Designing a minibinder against RecO

The problem at this site is how to cover a patch of greasy and aromatic side chains, mostly on β-strands, while satisfying the charges and backbone polar groups around them. The target is the DNA recombination and repair protein RecO from Staphylococcaceae, possibly just one domain of it, and the binder is a 72-residue helical miniprotein. Nothing here has been assayed: the structures and all effects on binding are computed predictions.

Target sequence: MRQKGIIIKAVDYGESDKIITILNEHGAKVPLMARRAKKVKTGLQAQTQLFVYGLFIYNKWRGMGTLNSVDVISQHYKLQMDLYVRQLCVSGS

Starting binder: DSEEEAEKIMKIIRKKFEEVVKSNSKKAMVSYLLKLAAFKQRLPGYPVDLSMFIKGIMVKLLEAIEEIEKNQ

Predicted complex (target, then binder):
Amino acid sequence: MRQKGIIIKAVDYGESDKIITILNEHGAKVPLMARRAKKVKTGLQAQTQLFVYGLFIYNKWRGMGTLNSVDVISQHYKLQMDLYVRQLCVSGS
Amino acid sequence: DSEEEAEKIMKIIRKKFEEVVKSNSKKAMVSYLLKLAAFKQRLPGYPVDLSMFIKGIMVKLLEAIEEIEKNQ
Repeated sequence: MRQKGIIIKAVDYGESDKIITILNEHGAKVPLMARRAKKVKTGLQAQTQLFVYGLFIYNKWRGMGTLNSVDVISQHYKLQMDLYVRQLCVSGS
Repeated sequence: DSEEEAEKIMKIIRKKFEEVVKSNSKKAMVSYLLKLAAFKQRLPGYPVDLSMFIKGIMVKLLEAIEEIEKNQ
């Protein structure tokens, strides 16, 4: 399954795992097991932090799903879509 | 200058947050929360206070969303 969402809860589970909850675009909460999220080898330490926004790819089992990967969304929206932040876009360019 | 621009952005974000919360619309709150998350992810190298301010607003949005869900 693939859903855009934001991590709204992340708690340690055991020695190396996390349980995260994502809030999707429709306002639904999806709890996921992030196996070995605390291990450097998985690359999930940064991707399972609170408020990470991206495309969450996961398998759904009976009950809680298991996180496979996160594609962190880098949106190229020009800050003109948000007029109030145009100054930062000019500075950053 | 970057401190002045951060202050302007904080004022804009706070004003929009107040409007969205006053709307009492879960859809509007979720939409704004995702917009702030996307904005925060484009802020590498910004002042720490702006990043922390945005995180604080996102927490308050989550609290407001949960309050609506509790009352439905």

Initially, binder helix 2 lies across the target's Ile6 and Tyr53, helix 3 covers Phe51 and Ile8 and pairs with Lys29, and helix 1 touches Val85. Each step is compared with the reference, meaning the best design so far. Mutations are always in the binder.

Step 1. Mutant Q41F is predicted to show diminished binding. Gln41 in helix 2 rests on the target's Tyr53 and hydrogen-bonds to the backbone of Tyr53 and Ile73. A phenyl ring cannot make those bonds, and it settles against target Met81 as the binder shifts. Binder Lys40 picks up target Tyr77, while Lys26 leaves target Gly27. The new packing apparently cannot replace the amide, so Gln41 stays.

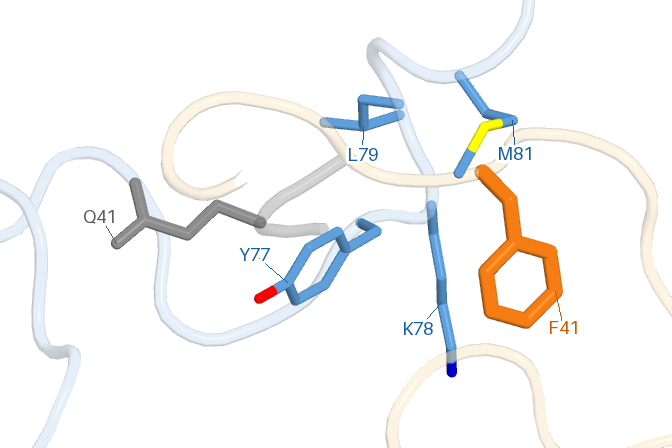
Q41F near target Tyr77 and Met81, with the old binder laid onto the new pose, the old side chain gray, the new one orange and target residues blue. Throughout, dashed lines are the polar contacts of just the one model drawn; the discussion ignores those that don't recur across predictions.

Step 2. In the model, F39K with K55F renders the binder less sticky toward the target. In the reference, Phe39 lies against the target's Val85 and Leu88, and Lys55 against Phe51. The variant has no reliable placement. Putting a charge into a hydrophobic contact is a plausible cost, though either mutation could be responsible. Neither is kept.

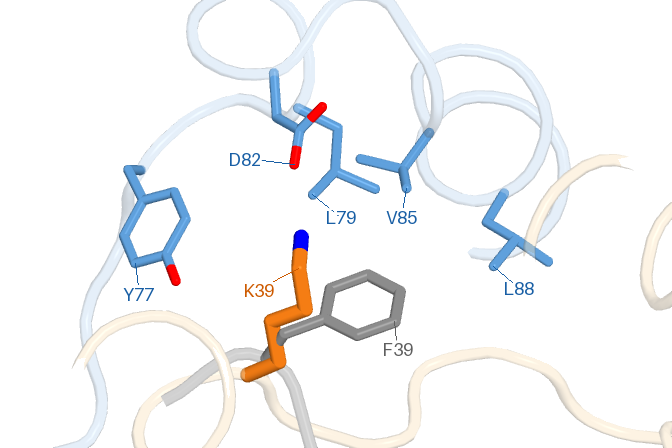
F39K laid onto the earlier pose, near target Asp82, Val85 and Leu88.

Step 3. Carrying L62M, the binder is predicted to be weaker than the reference. Leu62 in helix 3 sits on the target's Ile8, and with methionine the model cannot settle on a binding mode. Both are hydrophobic, so leucine's branched, less flexible shape is probably what suits this spot. It stays.

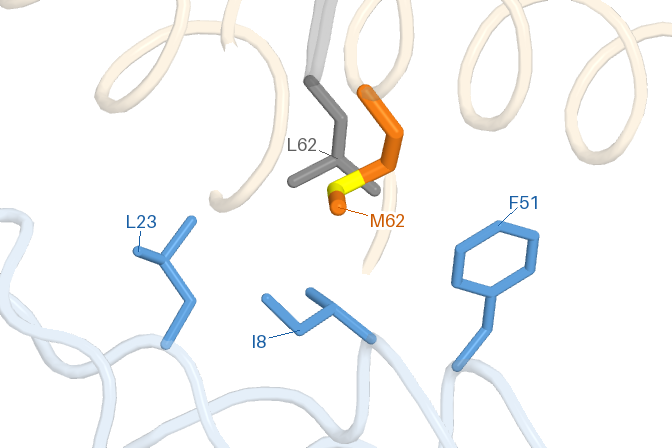
L62M beside target Ile8, Leu23 and Phe51.

Step 4. If E5N with R42P is tested, it is expected to come out behind the reference. Glu5 has no lasting contact with RecO, whereas Arg42 leans on the target's Gln75. The variant's position is uncertain. Proline lacks an amide hydrogen and may distort helix 2 right beside Gln41, but its effect is not isolated. Both are dropped.

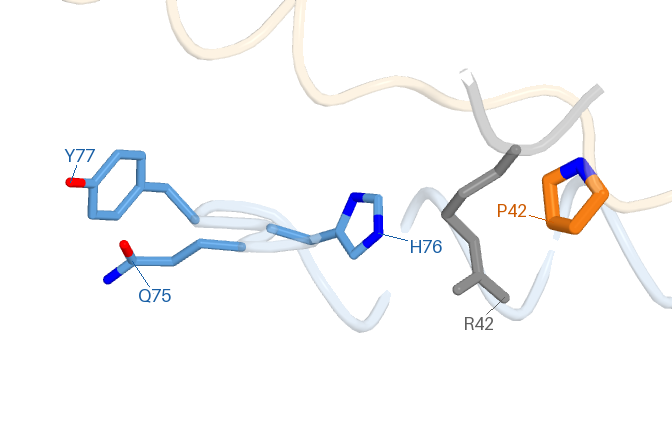
R42P near target Gln75, His76 and Tyr77.

Step 5. For A37I with Q41N, the predicted call is far worse. Ala37 fits against the target's Ile6 and Tyr53, one helical turn from Gln41. Isoleucine may crowd that space, while asparagine holds its amide one carbon farther from the target backbone. No dependable complex emerges to check either idea, and the pair is discarded.

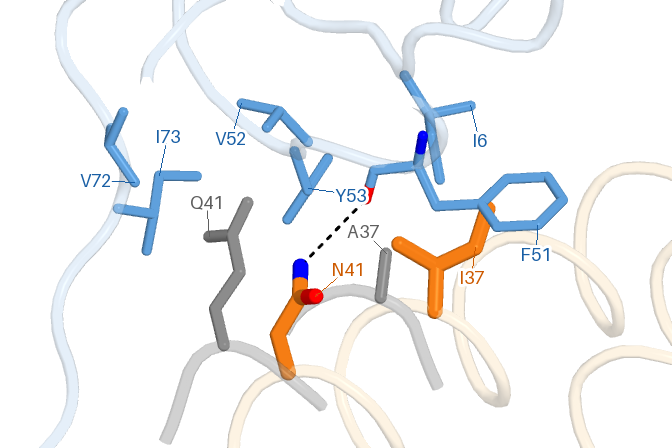
A37I and Q41N facing target Ile6, Tyr53 and Ile73.

Step 6. Mutant E66W has diminished binding in the prediction. Glu66 in helix 3 forms a salt bridge with the target's Lys29. Tryptophan removes the charge and adds a large ring, and the binder no longer docks convincingly. An acid seems the better neighbor for this lysine, so Glu66 remains.

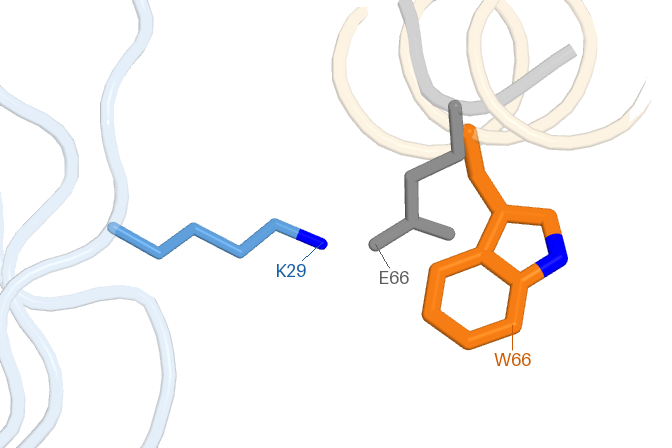
E66W beside target Lys29.

Step 7. As modelled, L34M with I65V leaves the binder about as sticky as before. Leu34 touches the target's Ile6, Glu25 and Tyr53, and methionine keeps the latter two while trading Ile6 for Asn24. Ile65 only grazes target Leu23, and valine has no consistent contact. These modest changes appear tolerated, but the reference stands.

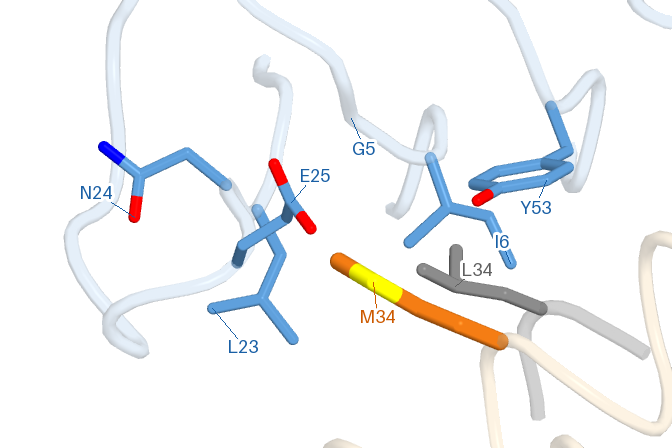
L34M among target Ile6, Asn24, Glu25 and Tyr53.

Step 8. Carrying I12A and K55R, the binder is predicted to be stronger than the reference. Ile12 in helix 1 has no regular partner on RecO, yet the smaller alanine meets the target's Cys89, perhaps by allowing a closer approach. Arg55 lies on target Phe51 as lysine does, and its flat guanidinium group may suit an aromatic ring better. The credit cannot be divided, and both enter the reference.

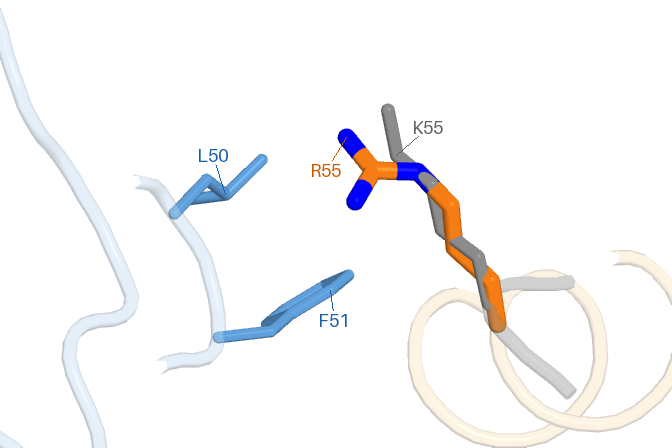
K55R beside target Leu50 and Phe51.

Step 9. If P44I is tested, it is expected to come out roughly level with the reference. Pro44, in a binder loop, just brushes the target's Tyr77, and isoleucine finds no stable partner. Binder Lys26 also loses its packing and backbone hydrogen bond with target Gly27, at no evident cost. The loop position looks peripheral, and proline is retained.

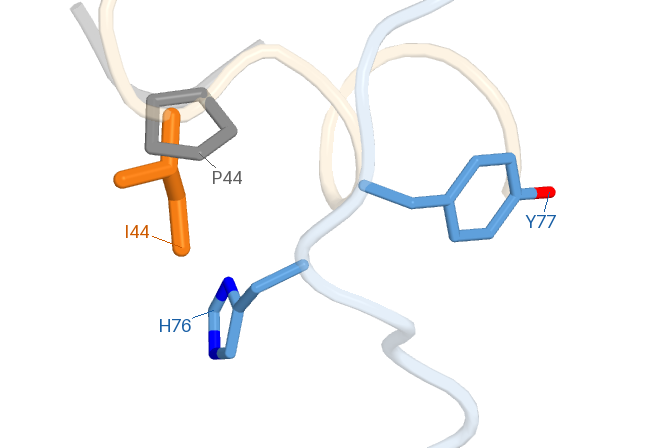
P44I near target His76 and Tyr77.

Step 10. For Y32K with Q41N, the computed call is worse. Tyr32 packs against the target's Leu88, while Lys32 instead hydrogen-bonds to Tyr84. Asn41 only skims target Tyr53 and Ser74, and the backbone hydrogen bonds are gone. That fits step 1 and suggests glutamine's reach matters, though losing Tyr32 may also contribute. Neither carries forward.

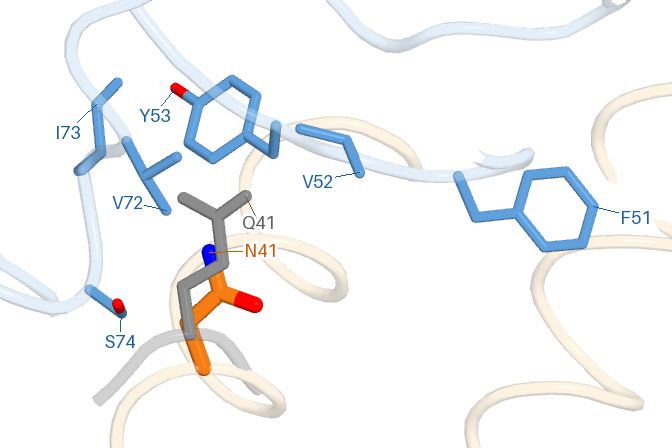
Q41N near target Tyr53, Ile73 and Ser74.

Step 11. Mutant E66L shows greatly diminished predicted binding. Leucine cannot form a salt bridge with the target's Lys29, and the model finds no trustworthy pose. Since a smaller hydrophobe fares badly too, tryptophan's bulk is unlikely to be the whole explanation for step 6. A greasy side chain seems ill suited here, and Glu66 stays.

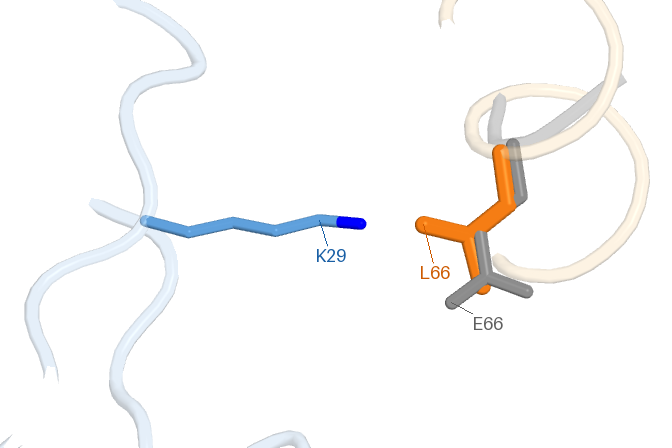
E66L laid onto the earlier pose, beside target Lys29.

Step 12. In the model, R42G renders the binder stickier. In the current reference, Arg42 lies against the target's Ser74, Gln75 and Tyr84. Glycine only brushes Ser74, Gln75 and Tyr77, the binder shifts, and Glu66 loses its salt bridge to target Lys29. The contacts do not explain the gain. Removing bulk may let helix 2 seat better, provided the replacement does not constrain the backbone as proline would. R42G joins the reference.

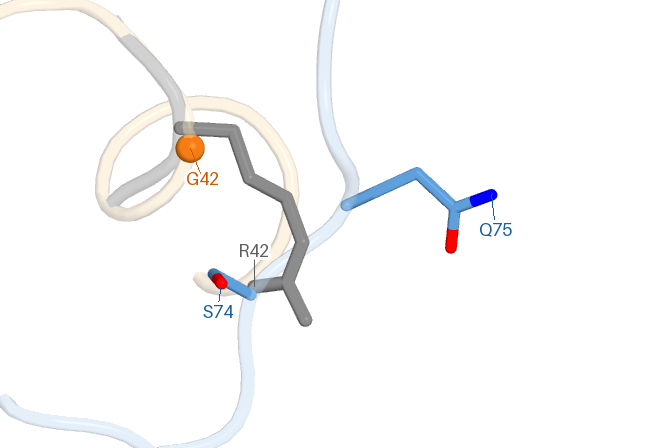
R42G near target Ser74 and Gln75, with the old binder laid onto the new pose.

Step 13. Carrying K8R and A37G, the binder is predicted to be stronger than the reference. Lys8 makes no persistent contact, but the longer arginine both packs against and hydrogen-bonds to the target's Tyr84. Gly37 touches target Ile6 and Tyr53 more lightly than alanine does. The gain could come from the new attachment on helix 1, extra room under helix 2, or both. The pair is adopted.

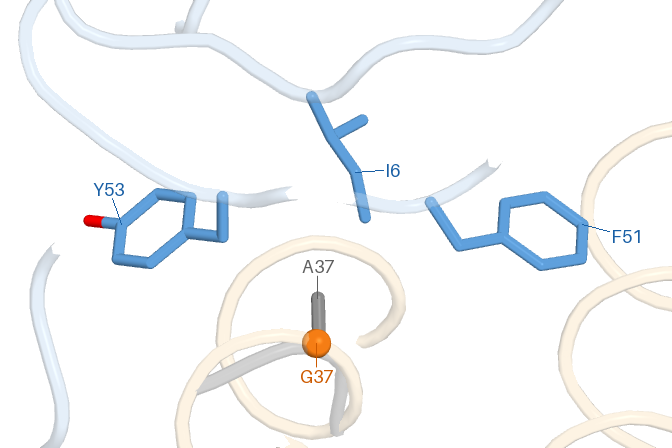
A37G facing target Ile6, Phe51 and Tyr53, with the old binder laid onto the new pose.

Step 14. If A38Y with R55M is tested, it is expected to fall behind the reference. Ala38 sits against the target's Tyr53 and Gln75, and tyrosine keeps Tyr53 while swapping Gln75 for Ile73. Met55 hardly reaches target Phe51, although binder Phe39 gains Met81. Crowding under helix 2 or thinner coverage of Phe51 could explain the loss. Both are dropped.

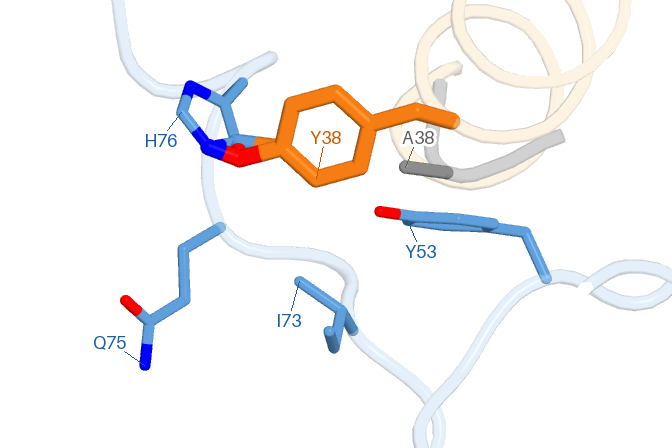
A38Y among target Tyr53, Ile73 and Gln75.

Step 15. For R8K with R55V, the predicted call is worse. Returning to Lys8 gives up the hydrogen bond and packing with the target's Tyr84. Val55 still touches target Phe51, but lacks arginine's length and charge. This supports a role for at least one of the arginines without saying which, and both stay.

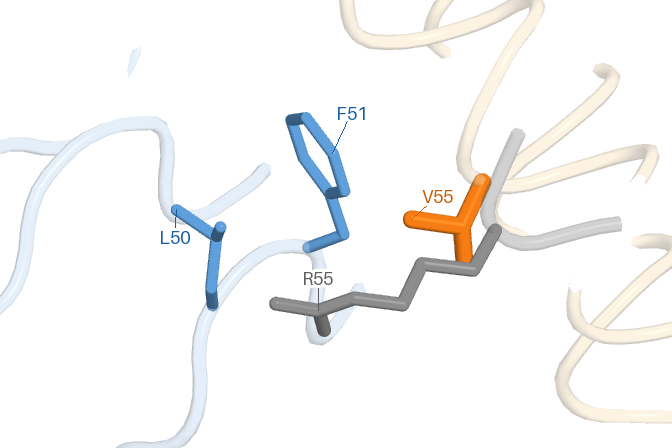
R55V beside target Leu50 and Phe51.

Step 16. Mutant L34M/G37P is predicted to bind far more weakly. Met34 trades the target's Glu25 for Asn24, and Pro37 presses on Tyr53. The binder shifts: Ala38 and Gln41 come off Tyr53, and Gln41 loses its hydrogen bond to that backbone. New contacts from binder Ile9 to target Val85 and from Phe39 to Met81 do not compensate. Since L34M is tolerated in step 7, proline within the helix is the likelier cause. Neither is kept.

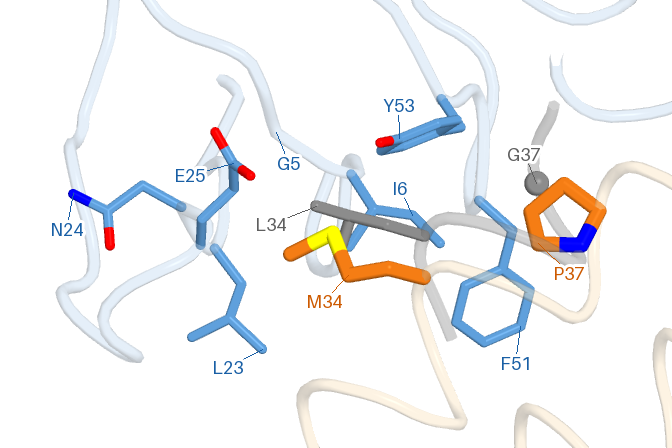
L34M and G37P near target Ile6, Asn24, Glu25 and Tyr53.

Step 17. As modelled, R55M with M58I makes the binder less sticky. Both positions contact the target's Phe51 before and after. Elsewhere, binder Leu34 gains target Gly5, and Lys26 loses its hydrogen bond to the Gly27 backbone. These contacts give no clear explanation, though β-branched isoleucine may fit less well and arginine is again missing. The reference is unchanged.

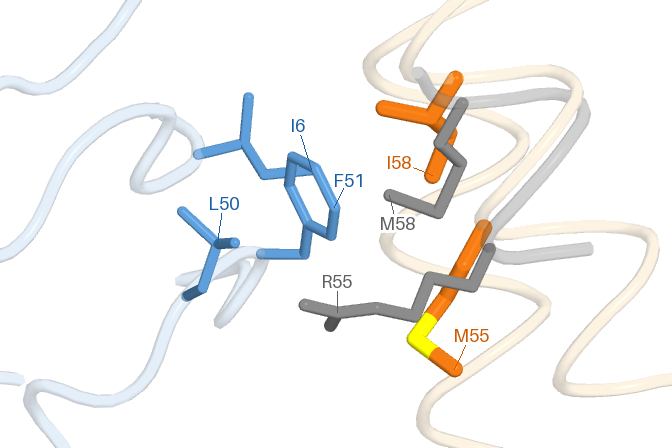
R55M and M58I near target Ile6, Leu50 and Phe51.

The best design overall is the one from step 13, carrying K8R, I12A, A37G, R42G and K55R. It is predicted to bind far better than the starting binder, with a confidently modelled interface.

Final binder: DSEEEAERIMKAIRKKFEEVVKSNSKKAMVSYLLKLGAFKQGLPGYPVDLSMFIRGIMVKLLEAIEEIEKNQ

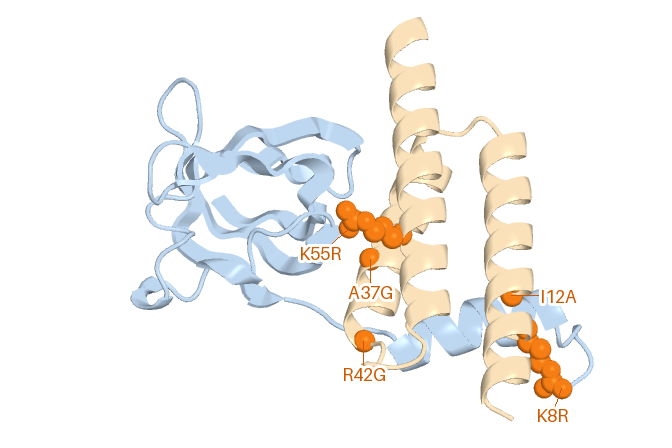
The whole final complex, with the target pale blue, the binder pale orange and side chains that differ from the start as orange spheres.

So what does RecO want? The predictions favor hydrophobic coverage of its strands: binder Val30 on target Leu23 and Gly27, Leu33 and Leu34 on Ile6, and Leu62 on Ile8, where even methionine is disfavored. Target Phe51 is covered by Arg55, Met58 and Val59. Every variant replacing Arg55 does worse, although each includes another mutation.

Among polar groups, the predictions favor Gln41, whose amide reaches the backbone of target Tyr53 and Ile73, and Arg8, which joins Ile9 against target Tyr84. Glu66 and Glu69 both pair with target Lys29 in the final model. Step 12 suggests that keeping position 66 polar matters more than holding its bridge in every pose.

Along helix 2, the predictions favor small side chains at 37, 38 and 42, though only Gly42 has its benefit shown in isolation. They argue against hydrophobic replacements for Gln41 or Glu66 and, less certainly because the mutations come in pairs, against shortening Gln41, placing bulk near target Tyr53, or putting proline into helix 2.